# Reading a nanobody interface, one mutant at a time

The surface this nanobody covers is a largely nonpolar patch, assembled from the target's two ends, short helical stretches and a neighboring loop. The target is known simply as a conserved domain protein.

Target sequence: MAFSYKPLFKLLVDRSMKKTDLIKEIGFSSATLAKLGKGEPISGENMGKLCAYFHCQPGDLVIFVEE

Starting nanobody: EVQLVESGGGLVQAGDSLRLSCTASGRTSGIFFAAWFRQAPGKEREFVSVIFLSDGRGDYADSVRGRFSISADSAKNTVYLQMNSLKPEDTAVYYCAVWDFSSGGGRSFESMFGHWGQGTQVTVSS

Co-folded model of the target and the binder:
């Protein structure tokens, strides 16, 4: 089991945002962006920053997928 | 610090049902989702089921889909795994785990879970 950040990426498109905007808006590192692009888990702290910025829950930003 | 205790394991016959519980204590706020994993003797630990605690949406490994059901009771800080139509290959130690604000990132779904219970044994005889 893994999960996909496709819901997050759709949200960014809907808000006219690029993934790199997460660096300046939230303070993500390049390594964290790479994890998002690979579908790898980010830290709970970084997930919390996304949820605080977008005013949502983790379930709004990810879906579960089979590996 | 959150602490997890599994219960409800035991010895049953093939075809039987069993319900596992995972109760959280200590700091229980900020838990995003909970999961069940299992490890049979001599095998790697494998994913069983996961639940988003905010809305109760769950998912399952293909080997248990349609037989197992995950649910939560937030008032009791407890997550349940209902296991129906049990098979000998379901024999394992079952672990619950949670992902919260204090959990680290990782390279795999399992590695993101920062807090684990000690496990409960389920044995299914033919």
């Amino acid at each position: 089991m893994a999960f996909s950040y496709k819901p997050l990426f759709k949200l960014l498109v809907d808000r006219s945002m690029k993934k790199t905007d997460l660096i300046k808006e939230i303070g993500f590192s390049s390594a964290t962006l790479a994890k998002l692009g690979k579908g790898e888990p980010i830290s709970g702290e970084n997930m919390g920053k996304l949820c605080a910025y977008f005013h949502c829950q983790p379930g709004d930003l990810v879906i579960f997928v089979e590996e | 610090e959150v602490q997890l205790v599994e219960s409800g394991g035991g010895l049953v016959q093939a075809g039987d049902s069993l319900r596992l519980s995972c109760t959280a204590s200590g700091r229980t706020s900020g838990i995003f989702f909970a999961a069940w994993f299992r490890q049979a003797p001599g095998k790697e630990r494998e994913f069983v089921s996961v639940i988003f605690l905010s809305d109760g949406r769950g998912d399952y490994a293909d080997s248990v889909r349609g037989r197992f059901s995950i649910s939560a009771d937030s008032a009791k800080n407890t997550v349940y795994l209902q296991m129906n139509s049990l098979k000998p290959e379901d024999t394992a130690v079952y672990y619950c785990a949670v992902w919260d604000f204090s959990s680290g990132g990782g390279r795999s779904f399992e590695s993101m879970f920062g807090h684990w219970g000690q496990g409960t044994q389920v044995t299914v005889s033919s």

Nothing here has been made or tested, so every structure and outcome is a computed prediction. Residues are numbered sequentially along each chain, not by an antibody scheme.

At the start, the binder's F47, V50, F52, D59 and F109 cover the area around target M1 and F64. Binder F32, W99 and F101 lie against the helix bearing target G44, M47 and G48, and the CDR3 loop adds backbone hydrogen bonds. Every substitution is in the binder, and each mutant is compared with the parent, the best design so far.

## Mutant 1

Statement: F32->M/G105->E is expected to impair recognition of the target. True?

Prediction: True, recognition is impaired. In the parent, CDR1's F32 rests on target G44, M47 and P58, while CDR3's G105 skims target K35, P41, I42 and S43. The mutant has no reliable placement. Losing a flat ring or crowding the loop with a charged side chain could each be responsible.

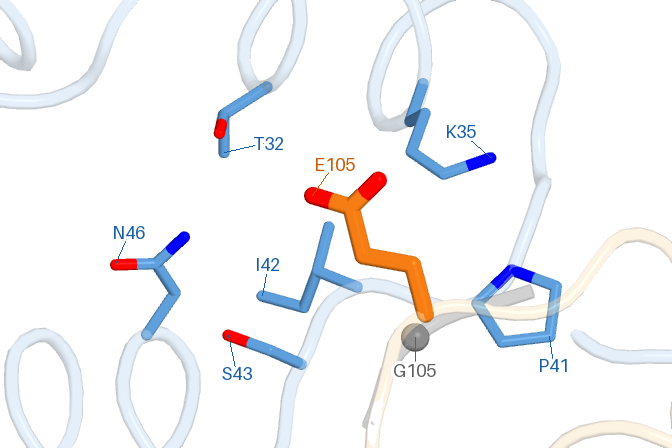
G105->E near target K35, P41, I42 and S43, with the old side chain gray, the new one orange and target residues blue. Dashes in these pictures mark polar contacts in a single prediction; the text counts only contacts that most of the models share.

## Mutant 2

Is D59->Y/G105->L predicted to bind better than the parent, worse, or the same?

Prediction: Worse. Binder D59, in CDR2, lies against target M1 and F64. Tyrosine might seem a natural partner for them, but the mutant cannot be positioned with confidence. Both substitutions add bulk, so either site may lack room.

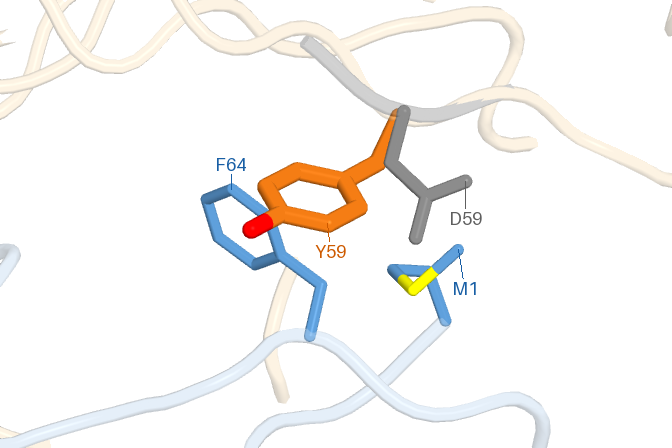
D59->Y laid onto the parent's pose, beside target M1 and F64.

## Mutant 3

Could D59->H give the binder a tighter modelled hold?

Prediction: No, a looser hold. Replacing the aspartate beside target M1 and F64 is enough by itself to leave the pose uncertain. Histidine and tyrosine both bring rings, which suggests that this spot is cramped.

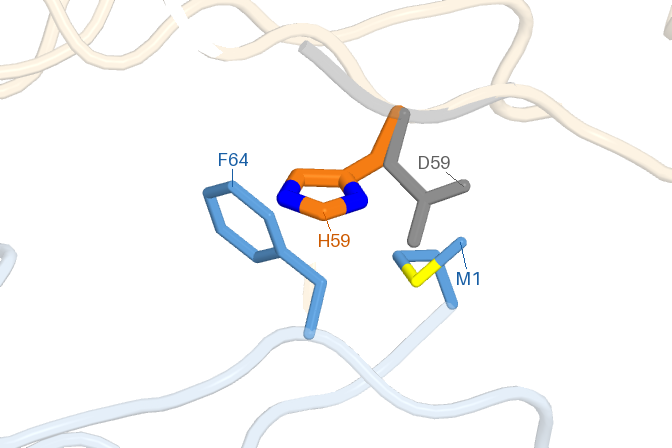
D59->H laid onto the parent's pose, beside target M1 and F64.

## Mutant 4

Would V50->I/S54->M be expected to lose grip on the target?

Prediction: Yes, its grip loosens. In CDR2, V50 meets target F64 and S54 just reaches target Q57. Both replacements are larger and greasier, but no dependable pose emerges to show which one causes trouble.

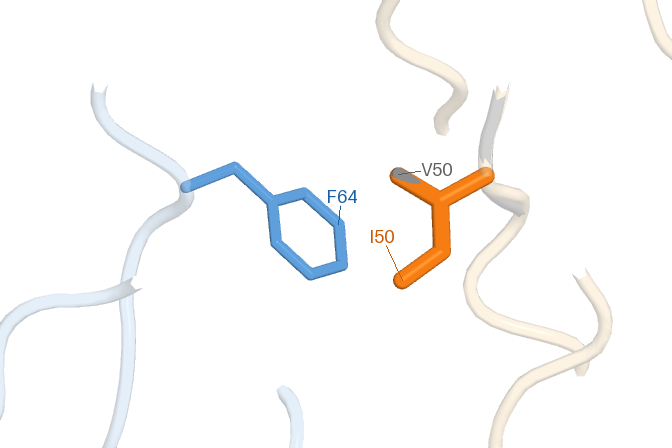
V50->I laid onto the parent's pose, beside target F64.

## Mutant 5

Statement: D59->G/F109->W is expected to impair recognition. True?

Prediction: Not true; recognition improves, and this mutant becomes the parent. In CDR3, F109 touches target M1, A2, F3 and F64. Tryptophan keeps A2 and F3, trades the others for target Y5, E40 and P41, and hydrogen-bonds to the backbone of target G39, something phenylalanine's ring cannot do.

Binder G59 only grazes target F64. Around it, binder F47 gains target F64 and binder F52 gains target F3 and I63, while binder F33 and M112 lose target F64 and F3, respectively. The interface seems to resettle, and both substitutions may contribute.

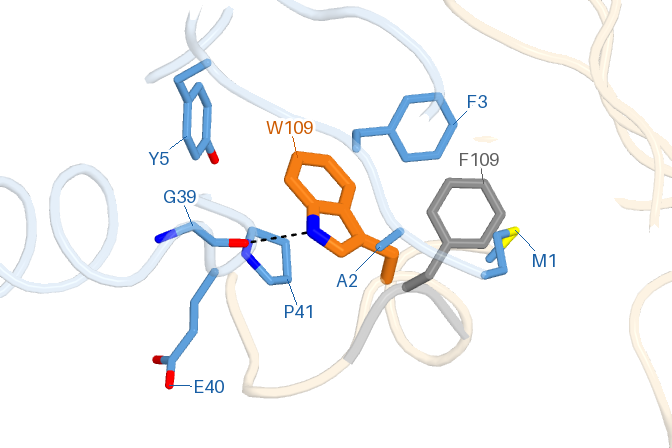
F109->W among target M1, A2, F3, Y5, G39, E40 and P41.

## Mutant 6

Is F32->Y predicted to bind better than the parent, worse, or the same?

Prediction: Better, and it becomes the parent. Binder F32 now rests only on target P58, and tyrosine does likewise. Elsewhere, binder E110 gains a hydrogen bond to the backbone of target M1. The ring still suits the flat proline, but the local contacts do not explain why a hydroxyl helps.

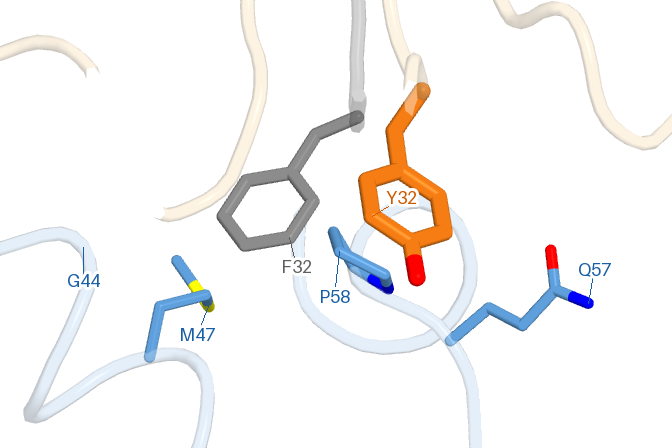
F32->Y near target G44, M47, Q57 and P58.

## Mutant 7

Could W109->Y/M112->L give the binder a tighter modelled hold?

Prediction: No, a far looser hold, with no trustworthy pose. Binder W109 spans from target F3 to P41 and bonds to the backbone of target G39; binder M112 also leans on target P41. Tyrosine may be too small for that span, although the branched leucine could also interfere.

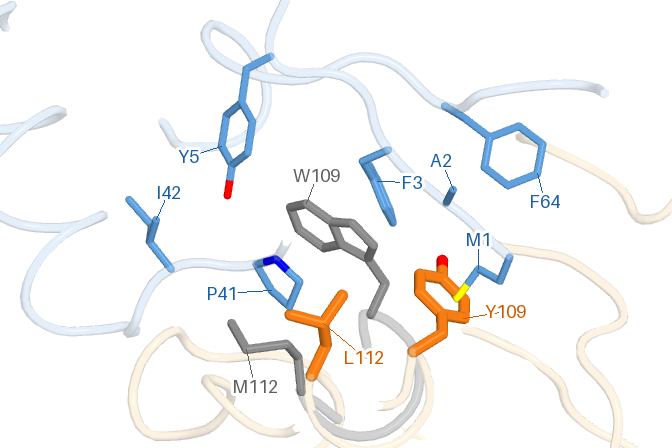
W109->Y/M112->L laid onto the parent's pose, near target F3, Y5, P41 and F64.

## Mutant 8

Would S108->I be expected to lose grip on the target?

Prediction: Yes, its grip loosens greatly, and its position becomes uncertain. Binder S108 hardly meets target P41, so direct contacts explain little. A branched, nonpolar side chain next to binder W109 may disturb the shape of CDR3.

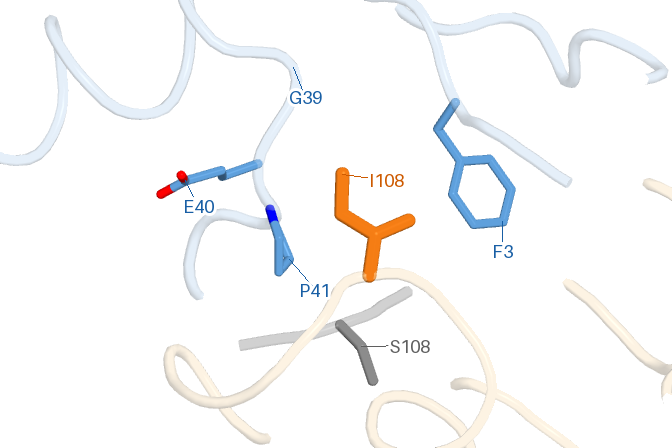
S108->I near target F3, G39, E40 and P41.

## Mutant 9

Statement: W99->M/R107->Y is expected to impair recognition. True?

Prediction: Not true; recognition improves greatly, and this becomes the parent. In CDR3, W99 rests on target M47 and P58, whereas methionine makes no lasting contact. Binder Y107 brushes target E40 and P41, where arginine brushes only P41.

Binder E110 loses its contacts with target M1, and binder D62 replaces R65 against target E66. That puts like charges close together, as also happens between binder D55 and target D60. These contacts do not explain the gain. CDR3 may sit more comfortably, but neither substitution can be credited alone.

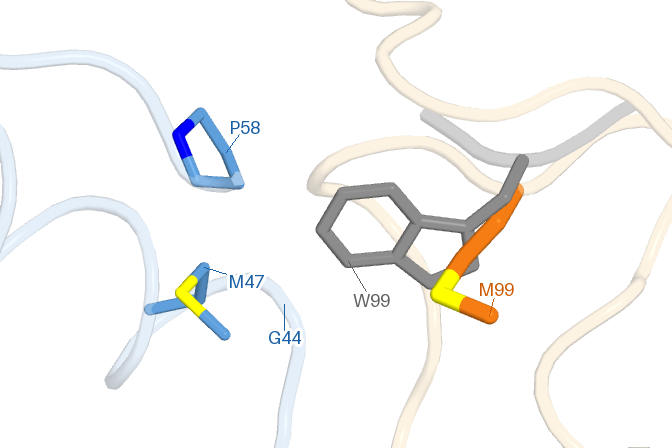
W99->M near target G44, M47 and P58.

## Mutant 10

Is G59->D predicted to bind better than the parent, worse, or the same?

Prediction: Far worse. The restored aspartate presses on target F64, which glycine only grazes, and binder F52 loses target V62 and I63. This single reversal shows that glycine matters in the current parent. As with the rings tried here, a side chain probably obstructs close seating, and a charge is a poor partner for phenylalanine.

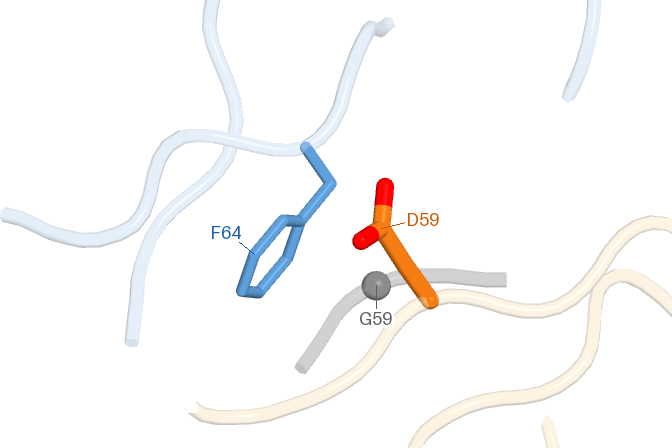
G59->D beside target F64.

## Mutant 11

Could F101->Y/Y107->R give the binder a tighter modelled hold?

Prediction: No, a looser hold. Binder F101 covers target G44, M47, G48 and P58. Tyrosine keeps the backbone hydrogen bond to target E45 but loses that packing, perhaps because its hydroxyl fits the nonpolar surface poorly. Binder R107 skims target E40 and P41 as tyrosine does, and binder G106 loses its backbone hydrogen bond to target K35. Either substitution could contribute.

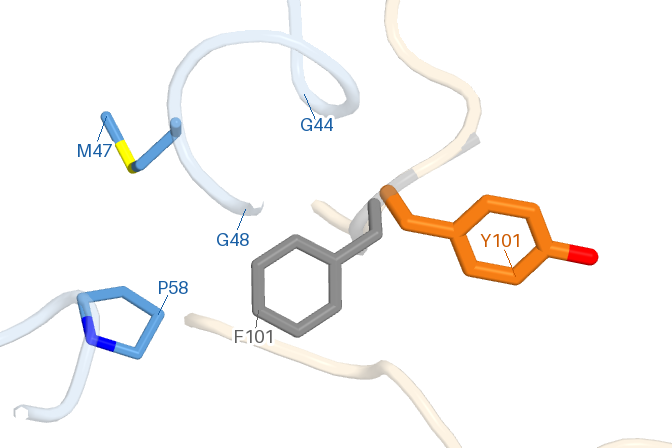
F101->Y near target G44, M47, G48 and P58.

## Mutant 12

Would Y32->W/V50->L be expected to lose grip on the target?

Prediction: Yes, its grip loosens greatly. Binder W32 adds target G44 and M47 to P58, and binder L50 keeps valine's partners, target F3 and F64. However, binder F101 loses its backbone hydrogen bond to target E45. The larger side chains may gain contact at the expense of CDR3's alignment.

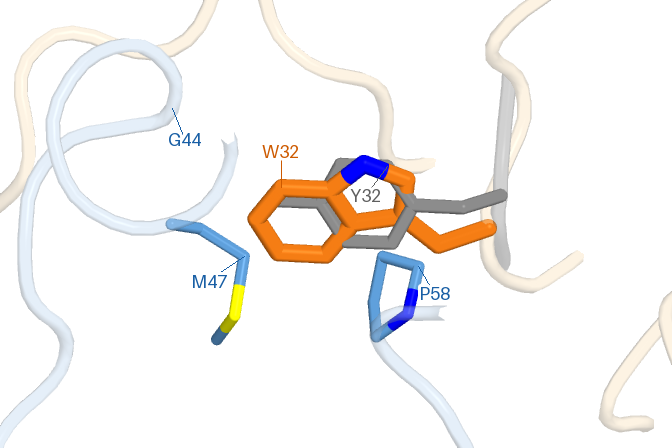
Y32->W beside target G44, M47 and P58.

## Mutant 13

Statement: G104->Y/W109->Y is expected to impair recognition. True?

Prediction: True, recognition is severely impaired, and no convincing pose remains. Binder G104 passes close to target S43, where a ring may not fit. Tyrosine again replaces W109, with its broad packing and its bond to target G39. Both mutants carrying Y109 fare badly, though neither isolates it.

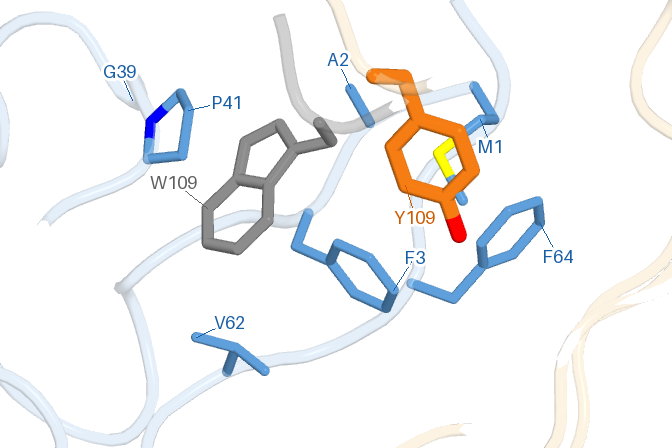
W109->Y laid onto the parent's pose, near target F3, G39, P41 and F64.

## Mutant 14

Is S103->E predicted to bind better than the parent, worse, or the same?

Prediction: Far worse. Binder S103 forms a backbone-to-backbone hydrogen bond with target G44, while glutamate keeps no stable contact. Binder S54 also leaves target Q57. A backbone bond can still depend on the side chain: a long, charged one probably prevents the necessary close approach.

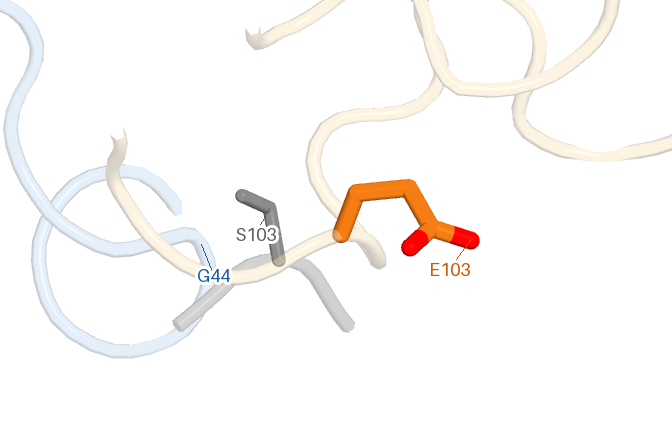
S103->E beside target G44.

## Mutant 15

Could F52->L/S108->A give the binder a tighter modelled hold?

Prediction: No, a much looser hold. Binder F52 covers target F3, G59, V62 and I63, but leucine retains only G59. Binder F33 loses target P58 and G59, and binder V50 loses target F3. Alanine, like serine, just skims target P41, so the missing ring is the likelier cause, though this remains an inference.

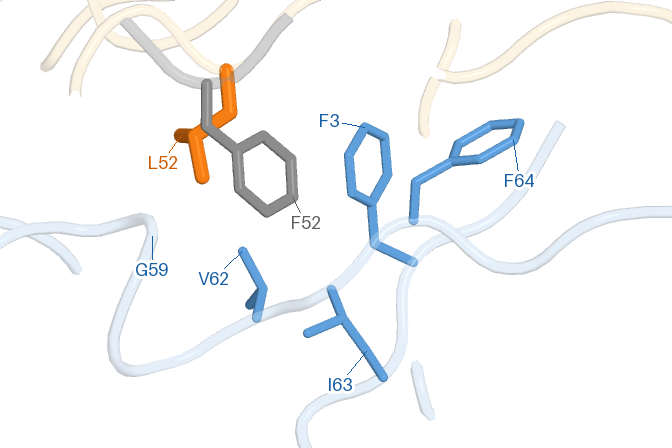
F52->L among target F3, G59, V62, I63 and F64.

## Mutant 16

Would F52->G be expected to lose grip on the target?

Prediction: Yes, its grip loosens greatly. Glycine holds on to none of the ring's partners, while binder F33 loses target P58 and binder S54 loses target Q57. This time the effect belongs to position 52 alone. Its ring appears both to fill a nonpolar patch and to steady its neighbors.

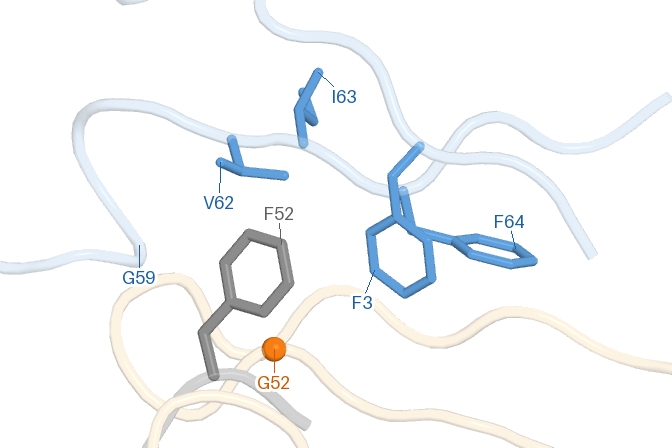
F52->G among target F3, G59, V62, I63 and F64.

## Mutant 17

Statement: G105->N/S108->D is expected to impair recognition. True?

Prediction: True, recognition is severely impaired. Binder N105 loses glycine's light touch on target I42 and S43, while binder D108 still skims target P41. Binder Y32, F37 and M99 gain target Q57, M1 and F3, respectively, but binder F33 loses target P58 and G59, and binder V50 loses target F3. This suggests a shifted fit, which either substitution could cause.

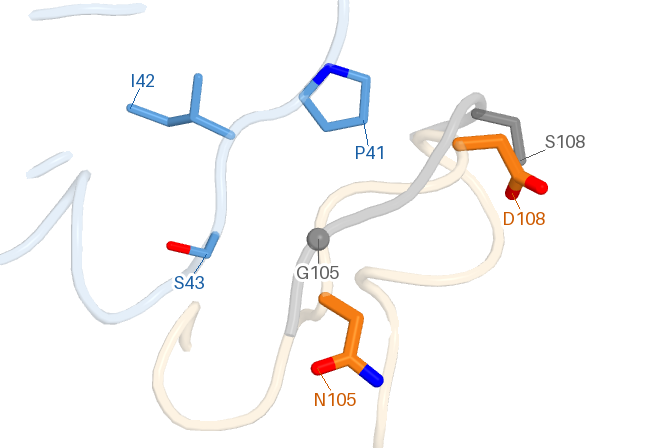
G105->N/S108->D near target P41, I42 and S43.

## Mutant 18

Is F33->Y/G59->S predicted to bind better than the parent, worse, or the same?

Prediction: Far worse, and the mutant cannot be placed reliably. CDR1's F33 nestles among target F3, P58, G59 and V62, and binder G59 leaves room beside target F64. Each substitution brings a hydroxyl to a close, nonpolar spot, so either may be costly.

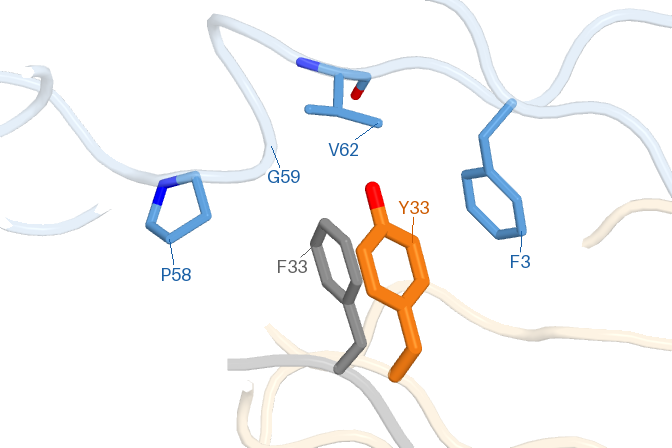
F33->Y among target F3, P58, G59 and V62.

## Mutant 19

Could R57->Y give the binder a tighter modelled hold?

Prediction: No, a far looser hold, without a credible pose. In CDR2, R57 hydrogen-bonds to the backbone of target G59. Arginine's long, flexible side chain suits an exposed carbonyl, and a stiff tyrosine probably cannot reproduce that reach.

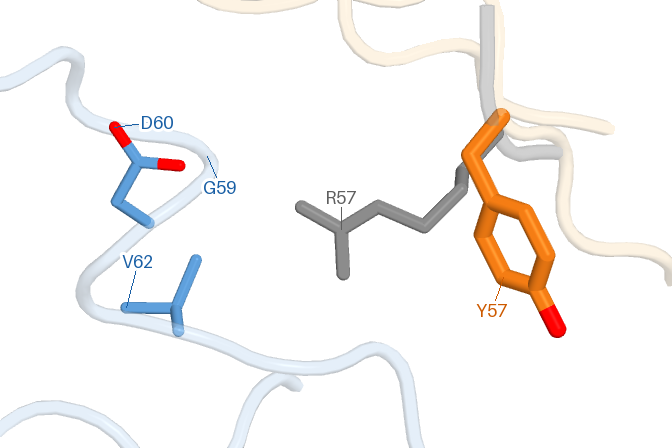
R57->Y laid onto the parent's pose, near target G59, D60 and V62.

## What this target wants from a binder

The best design overall is mutant 9, carrying F32->Y/D59->G/W99->M/R107->Y/F109->W. It is predicted to bind far better than the starting nanobody, and its modelled interface is confident.

Final sequence: EVQLVESGGGLVQAGDSLRLSCTASGRTSGIYFAAWFRQAPGKEREFVSVIFLSDGRGGYADSVRGRFSISADSAKNTVYLQMNSLKPEDTAVYYCAVMDFSSGGGYSWESMFGHWGQGTQVTVSS

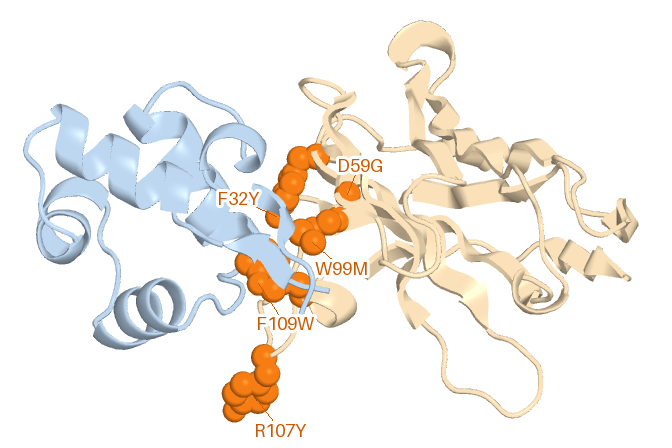
The whole final complex, with the target pale blue, the binder pale orange and the side chains that differ from the start as orange spheres.

The predictions favor aromatic side chains over the target's nonpolar surface. Binder F52 and F33 cover the patch around target F3, G59 and V62, with binder F47 and V50 against target F64. Binder F101 lies on the helix at target G44, M47 and G48, and binder Y32 rests on target P58. Binder W109 reaches from target F3 to P41 and bonds to the backbone of target G39.

The favored hydrogen bonds mostly address the target's backbone, including those from binder R57 to target G59, binder F101 to target E45 and binder S103 to target G44. Small residues seem to allow this close approach, notably binder G59, S103 and S108 and, on the weaker evidence of paired substitutions, binder G104 and G105. Binder M99 and Y107 are favored together, for reasons the contacts leave open.

The predictions argue against bulk or charge at those small positions, stripping the ring from binder F52, and exchanging binder R57 for tyrosine. They also caution against judging a substitution by its added contacts, since a side chain can touch more of the target while the design as a whole fares worse.